Client: What is the target, and where is its site?

Consultant: It is a GSU2403 family nucleotidyltransferase fold protein from Alphaproteobacteria, possibly just one domain. The site is mostly helical, with acidic side chains among hydrophobic ones.

Client: Here is the target sequence: AARMVAPDPRWFALQKLWMAAKPERAPQKQPKDRKQGIALLDAVWVAMRHYPLDEAFYETLPAALKPHFELWEANKPQRG

And the starting nanobody, numbered sequentially along its chain: QVKLEESGGGLVQAGRSLRLSCAASEHTFSDYTLGWFRQAPGKERESVAVIAPSSDPTSYADSVKGRFTISRDNAKKTLYLQMNSLKPEDTAVYYCAAKRLFSGRFDSWGQGTQVTVSS

The predicted pose of the binder on its target:
Amino acid sequence: AARMVAPDPRWFALQKLWMAAKPERAPQKQPKDRKQGIALLDAVWVAMRHYPLDEAFYETLPAALKPHFELWEANKPQRG
Amino acid sequence: QVKLEESGGGLVQAGRSLRLSCAASEHTFSDYTLGWFRQAPGKERESVAVIAPSSDPTSYADSVKGRFTISRDNAKKTLYLQMNSLKPEDTAVYYCAAKRLFSGRFDSWGQGTQVTVSS
């Protein structure tokens, strides 16, 4: 196999949003995880266009992550 | 475009609660991402709360977290905003809005309902 590469930032961000929504997550850590996940998705959307955040990517997501993508998509920044 | 109509606004004393409703006319209501927005006089419209089609998760403006709860009833085609512990700074016209996934921005809007919170 090839050398290990950095994790897909789209998956990492969505997992952060999923973790932030868990009932067992400490309340003081939930805002940090949510902010980190949103910030990374925004950065990918604006600056890392070789990682598409489109319908094809969305369709690959497990059911648990799809709602988090949907919420981000509604609030995503403008990109030029 | 989905037609949206807000109700439940009014004059309320600080510390009290209101529940806003938004009725929709569209059979595909469950496919929409929905949100509540507000505009105070002289200010830009701001996002208050957003809810995904699957009803979990939700997002909130920092100023309303812990006090407001967005929810939806897809069978009744109705969006709700439960507003607890109201403050004078919550005074605004409240709008419900809808968008489809990948459609860009919220492009279906209600006419708004006034909420006025007195000290």
């Amino acid at each position: 196999a090839a050398r290990m590469v950095a994790p897909d930032p789209r998956w990492f961000a969505l997992q952060k949003l999923w973790m932030a929504a868990k009932p067992e997550r400490a309340p003081q850590k939930q805002p940090k995880d949510r902010k980190q996940g949103i910030a990374l998705l925004d950065a990918v959307w604006v600056a890392m266009r070789h990682y598409p955040l489109d319908e094809a990517f969305y369709e690959t997501l497990p059911a648990a992550l799809k709602p988090h993508f949907e919420l981000w998509e509604a609030n995503k920044p403008q990109r030029g | 475009q989905v037609k949206l109509e807000e109700s439940g606004g009014g004059l309320v004393q600080a510390g009290r609660s209101l529940r806003l409703s938004c009725a929709a006319s569209e059979h595909t209501f469950s496919d929409y991402t929905l949100g509540w927005f507000r505009q105070a006089p002289g200010k830009e419209r701001e996002s208050v709360a957003v809810i995904a089609p699957s009803s979990d998760p939700t997002s909130y403006a920092d100023s309303v977290k812990g006090r407001f709860t967005i929810s939806r009833d897809n069978a009744k085609k109705t969006l709700y905003l439960q507003m607890n512990s109201l403050k004078p700074e919550d005074t605004a016209v409240y709008y419900c809005a809808a968008k489809r996934l990948f459609s860009g921005r919220f492009d279906s809007w209600g006419q708004g309902t006034q909420v006025t919170v007195s000290s």

Consultant: Bear in mind that the complexes are models and every binding outcome is a prediction drawn from them, with nothing measured.

Client: What does F106I do? The binder's Phe106, in CDR3, rests against target Ala74.

Consultant: Predicted affinity is essentially unchanged, so the starting design remains the parent, on which substitutions are made. Ile106 makes no lasting contact, and binder Lys99 leaves Ala74 and nears the target's like-charged Lys76. The ring's contact seems dispensable.

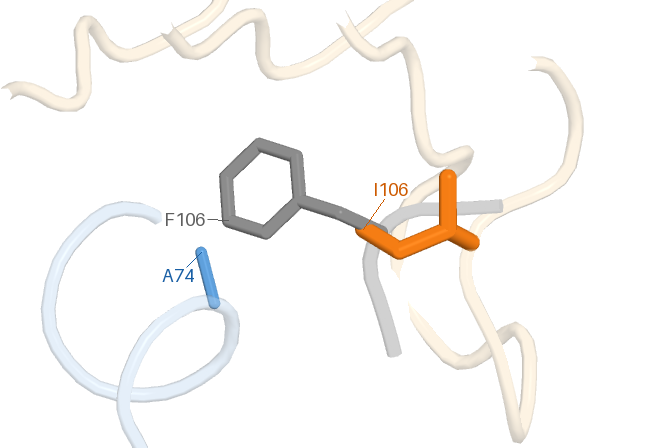
F106I beside target Ala74, with the old side chain gray, the new one orange and target residues blue. Here and below, any dashes link polar atoms that lie close in one sampled model; some don't hold up in repeat predictions, and the text doesn't count them.

Client: And P53M, in CDR2, where the proline lies against target Glu70?

Consultant: This candidate is predicted to bind better and becomes the parent. Met53 keeps that contact and adds a backbone hydrogen bond to Glu70, while binder Ala52 meets target Pro67. Proline has no amide hydrogen to donate, so replacing it plausibly makes the bond possible.

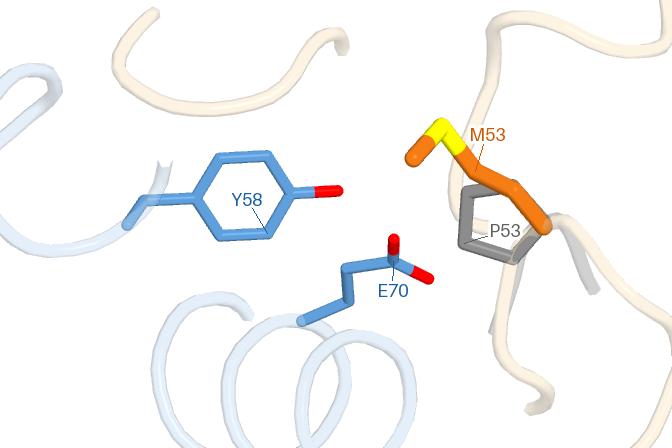
P53M with target Tyr58 and Glu70.

Client: What about F102Y+F106Y? In CDR3, Phe102 contacts target Asp54, Glu55, Tyr58 and Phe69, and its backbone hydrogen-bonds to Glu73. Phe106 touches Ala74.

Consultant: Predicted affinity is lower. Tyr106 still touches Ala74, but Tyr102 keeps only Glu55 and Tyr58 and loses the hydrogen bond. Its hydroxyl may not fit there, though the substitutions are not separated.

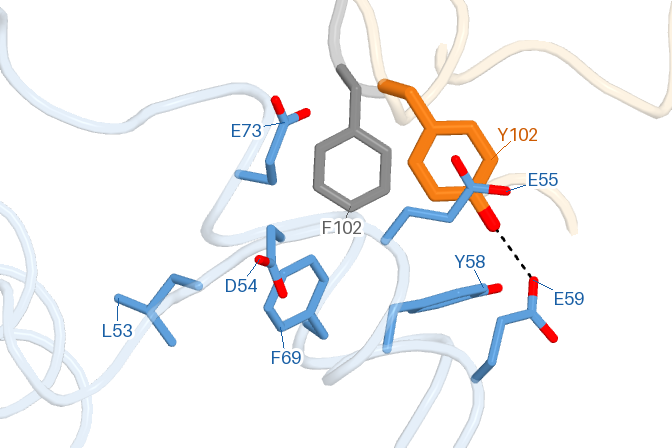
F102Y with target Asp54, Glu55, Tyr58, Phe69 and Glu73.

Client: How does A52Y+M53S+P57Y fare? In CDR2, Ala52 touches target Pro67, Met53 holds Glu70, and Pro57 lies against Pro67, His68 and Leu71.

Consultant: It is predicted to bind far worse, and the model cannot place it reliably. The tyrosines may crowd a loop lying close to the helix, but no single substitution can be blamed.

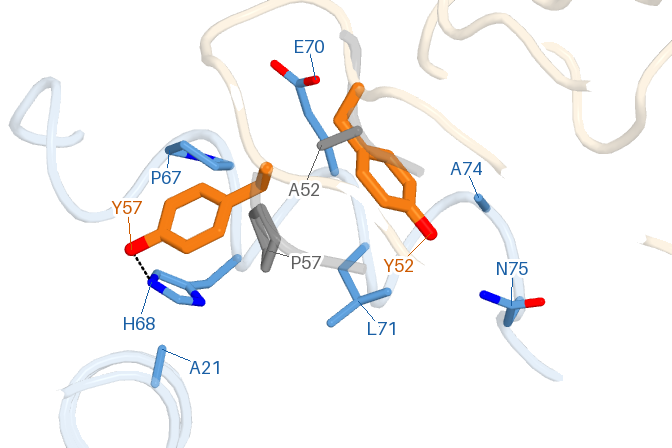
P57Y+A52Y near target Pro67, His68, Glu70 and Leu71.

Client: Consider M53Y+F102E, replacing the methionine at target Glu70 and the ring beside Tyr58 and Phe69.

Consultant: Predicted affinity is far lower, with no trustworthy arrangement of the complex. Glu102 would bring negative charge toward the target's Asp54, Glu55 and Glu73 while giving up aromatic packing. That is a likely cause, though Tyr53 may contribute.

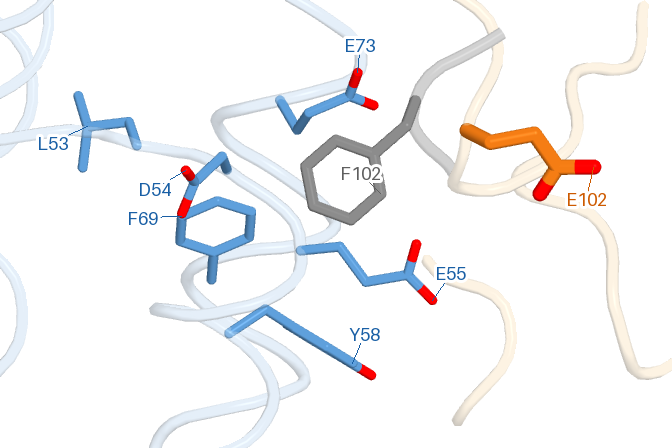
F102E, laid onto the earlier design's pose, with target Asp54, Glu55, Tyr58, Phe69 and Glu73.

Client: What happens with P57A alone, at the proline against target Pro67, His68 and Leu71?

Consultant: Predicted affinity is about the same, and the parent stays. Ala57 only grazes those residues. Binder Thr33 leaves Ala74, and Ser59 loses Leu71 and a hydrogen bond to Asn75. However, binder Ser47 now bonds to Asn75 and Ala52 reaches Glu70 and Leu71, which may compensate.

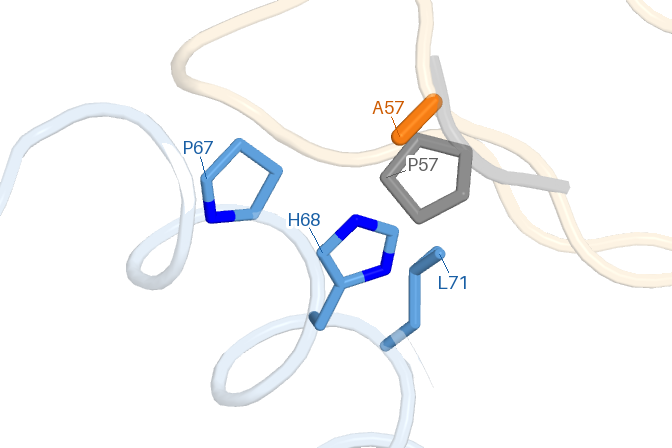
P57A with target Pro67, His68 and Leu71.

Client: And I51V+S59L+L101I? In CDR2, Ile51 brushes target Leu71, while Ser59 touches it and hydrogen-bonds to Asn75. Leu101, in CDR3, contacts Tyr58, Phe69, Glu70 and Glu73.

Consultant: The candidate is predicted to bind worse. Val51 and Ile101 keep their predecessors' partners, and binder Ala52 gains Leu71. Leu59 trades its contacts for target Arg34. That trade or isoleucine's different branching could be responsible; the contacts do not settle it.

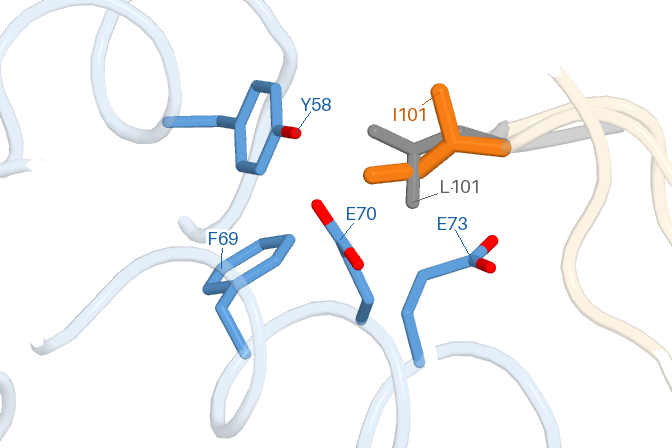
L101I with target Tyr58, Phe69, Glu70 and Glu73.

Client: What of A52S+P57A? Both old residues touch target Pro67, and the proline also meets His68 and Leu71.

Consultant: Predicted affinity is higher, making this the parent. Ser52 contacts Pro67 and Glu70, Ala57 keeps Pro67 and Leu71, and binder Asp56 gains Pro67, although Ser59 lets go of Leu71 and Asn75. Since P57A alone is neutral, the gain points to Ser52, alone or with Ala57. These small residues may let the loop settle against the helix.

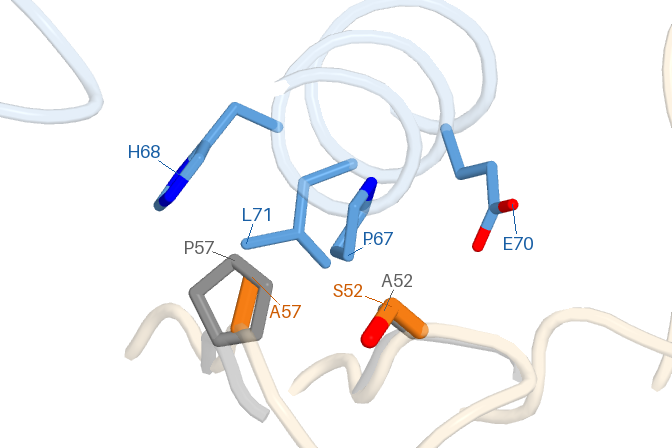
P57A+A52S with target Pro67, His68, Glu70 and Leu71.

Client: How about S54A+F102D? Ser54, in CDR2, skims target Pro67 and Glu70. Phe102 contacts Asp54, Glu55, Tyr58, Phe69 and Glu73.

Consultant: It is predicted to bind much worse, and its position on the target is uncertain. As with glutamate, an acid replacing the ring among acidic neighbors is the likely trouble, though Ala54's share is unknown.

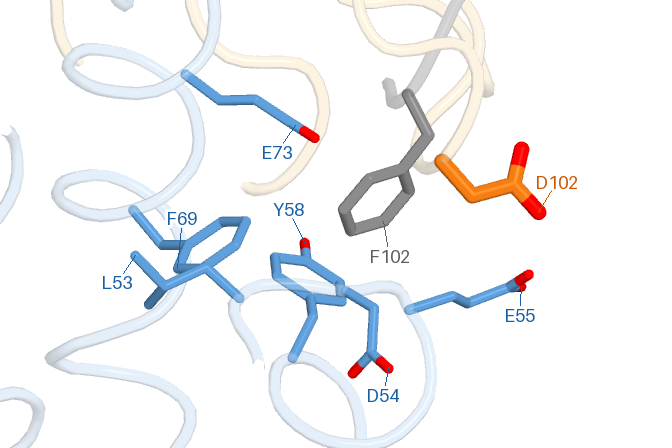
F102D with target Asp54, Glu55, Tyr58, Phe69 and Glu73.

Client: S52T adds just a methyl group to the serine touching target Pro67 and Glu70. What follows?

Consultant: Predicted affinity is far lower. Thr52 contacts Glu70 and Leu71 but leaves Pro67, and binder Ser59 regains Leu71. Met53 loses its backbone hydrogen bond to Glu70, and Phe102 its packing against Glu73. A branched side chain probably fits this tight spot poorly, disturbing contacts beyond its own.

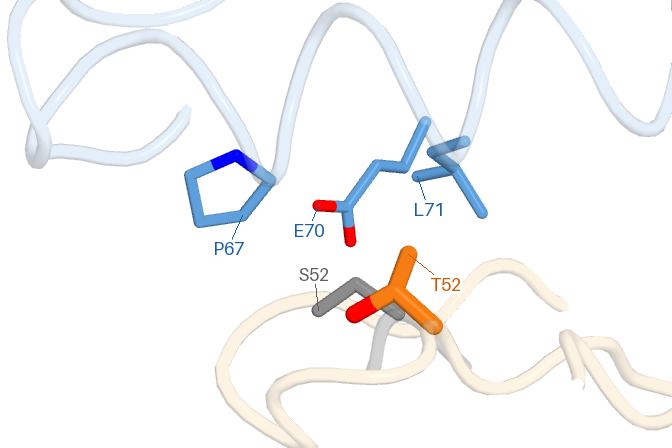
S52T with target Pro67, Glu70 and Leu71.

Client: Take T33I+L101E+F102I. Thr33, in CDR1, lightly touches target Glu70 and Ala74, while Leu101 and Phe102 cover the patch around Tyr58, Phe69 and Glu73.

Consultant: This one is predicted to bind far worse. Ile33 rests against Glu70, but Glu101 has no stable partner. Ile102 keeps Glu55, Tyr58 and Phe69 while losing Asp54 and Glu73, hydrogen bond included. Charge repulsion and the missing ring could both matter.

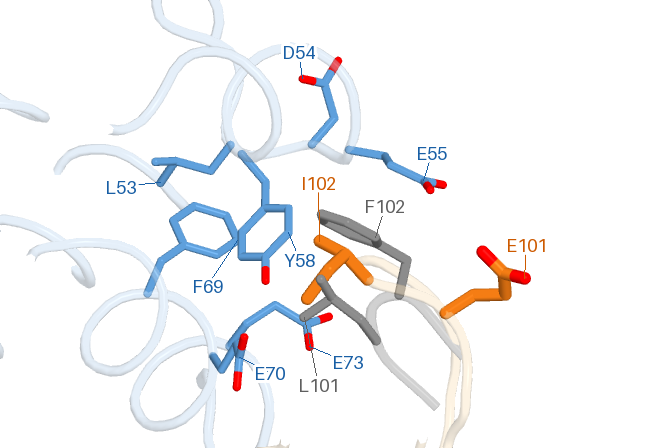
F102I+L101E with target Asp54, Glu55, Tyr58, Phe69, Glu70 and Glu73.

Client: And D31E+T33I+S55G? Asp31 in CDR1 and Ser55 in CDR2 make no persistent contact, and Thr33 only brushes target Glu70 and Ala74.

Consultant: Predicted affinity is higher, and this becomes the parent. Ile33 sits against both Glu70 and Ala74, while Glu31 and Gly55 stay out of contact. The larger hydrophobic side chain may fill a gap, but it is not isolated, and glycine could help the loop's shape.

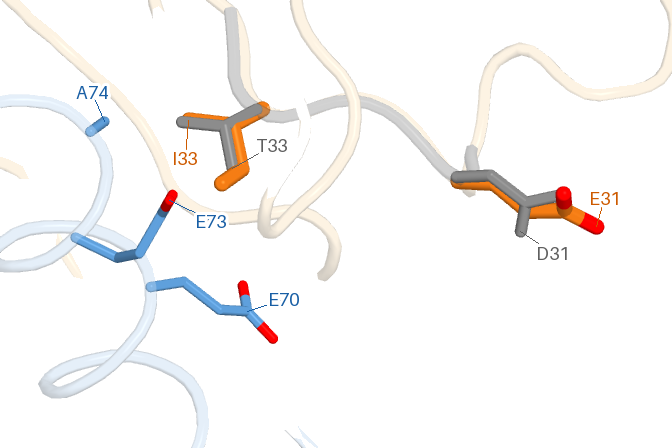
T33I+D31E with target Glu70, Glu73 and Ala74.

Client: What does A57Y do, where the alanine meets target Pro67 and Leu71?

Consultant: The candidate is predicted to bind worse. Tyr57 keeps Pro67 and reaches target Ala21 and His68, but loses Leu71. Binder Ser52 also loses Glu70, and Asp56 loses Pro67. The bulky ring seems to gain its contacts by displacing the rest of the loop.

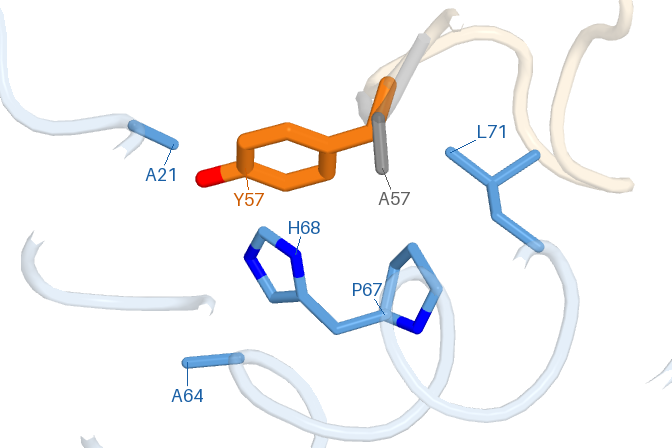
A57Y with target Ala21, Pro67, His68 and Leu71.

Client: And V50I+S52T? Val50, in CDR2, lies against target Leu71, and Ser52 against Pro67 and Glu70.

Consultant: Predicted affinity is lower. Ile50 keeps Leu71, and Thr52 adds it without losing Pro67 or Glu70. These contacts do not explain the drop, but threonine's earlier result makes it the suspect. Ile50's own effect is unknown.

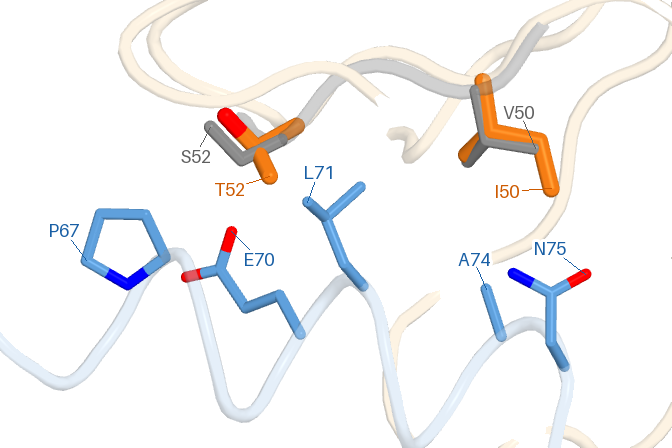
S52T+V50I with target Pro67, Glu70 and Leu71.

Client: How does T58A+S103A+R105S compare? Thr58 in CDR2 grazes target Leu71, while Ser103 and Arg105 in CDR3 graze Glu73 and Gln78, respectively.

Consultant: It is predicted to bind about equally well, so the parent stays. Both alanines keep the faint contacts, and Ser105 has none that lasts. These peripheral side chains apparently contribute little.

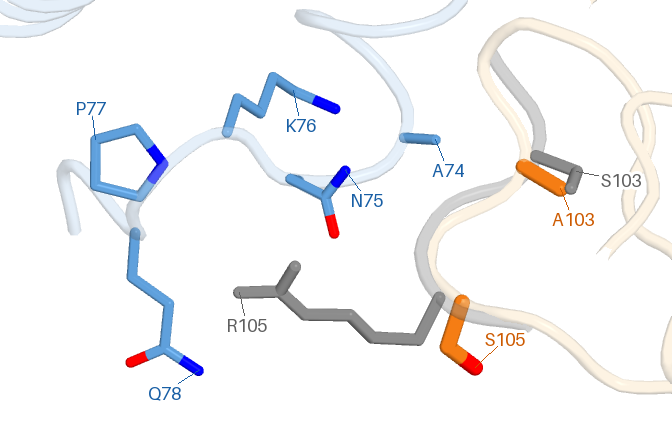
R105S+S103A near the target stretch from Ala74 to Gln78.

Client: And S103A+R105S by themselves, at those light contacts with target Glu73 and Gln78?

Consultant: Again, predicted affinity hardly moves and the parent is kept. Ala103 still skims Glu73, and Ser105 is out of contact. Comparing the two candidates suggests that T58A is neutral too.

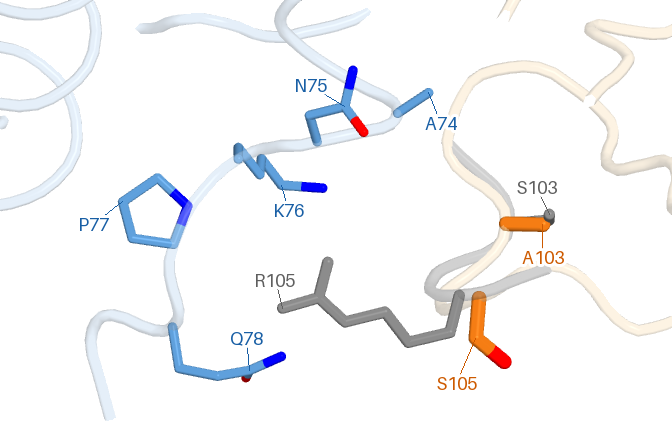
R105S+S103A with target Ala74, Asn75, Lys76, Pro77 and Gln78.

Client: Which design is best overall?

Consultant: The one carrying D31E+T33I+A52S+P53M+S55G+P57A. It is predicted to bind far better than the start, and its interface is modeled with confidence.

Its sequence is: QVKLEESGGGLVQAGRSLRLSCAASEHTFSEYILGWFRQAPGKERESVAVISMSGDATSYADSVKGRFTISRDNAKKTLYLQMNSLKPEDTAVYYCAAKRLFSGRFDSWGQGTQVTVSS

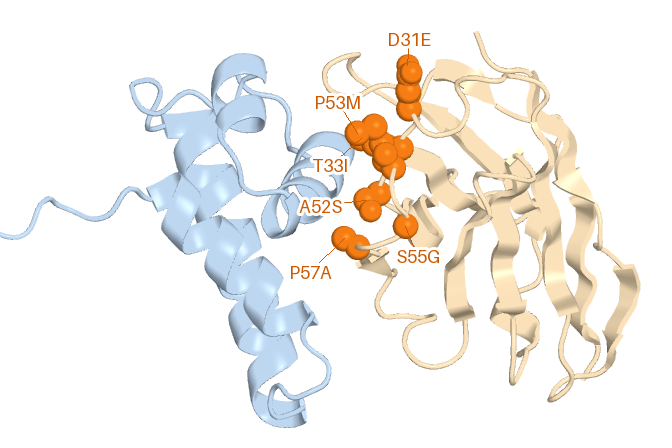
The whole final complex, with the target pale blue, the binder pale orange and side chains that differ from the start as orange spheres.

Client: So what does this target want from a binder?

Consultant: The predictions favor hydrophobic CDR3 side chains against the target's Tyr58 and Phe69: leucine at binder position 101 and phenylalanine at 102. Target Glu73 takes a backbone hydrogen bond from Phe102 and a salt bridge from binder Lys99, which is never varied.

Along the target helix from Pro67 to Ala74, they favor a compact CDR2, with Val50 against Leu71, a small unbranched serine at 52, alanine at 57, and Met53, whose backbone bonds to Glu70. Hydrophobic Ile33 in CDR1 appears to suit Glu70 and Ala74. Binder positions 58, 103, 105 and 106 tolerate some change.

They disfavor threonine at 52 and a bulky ring at 57. Acids at 101 or 102, and other replacements of Phe102, also look best avoided, though that evidence comes only from combined substitutions.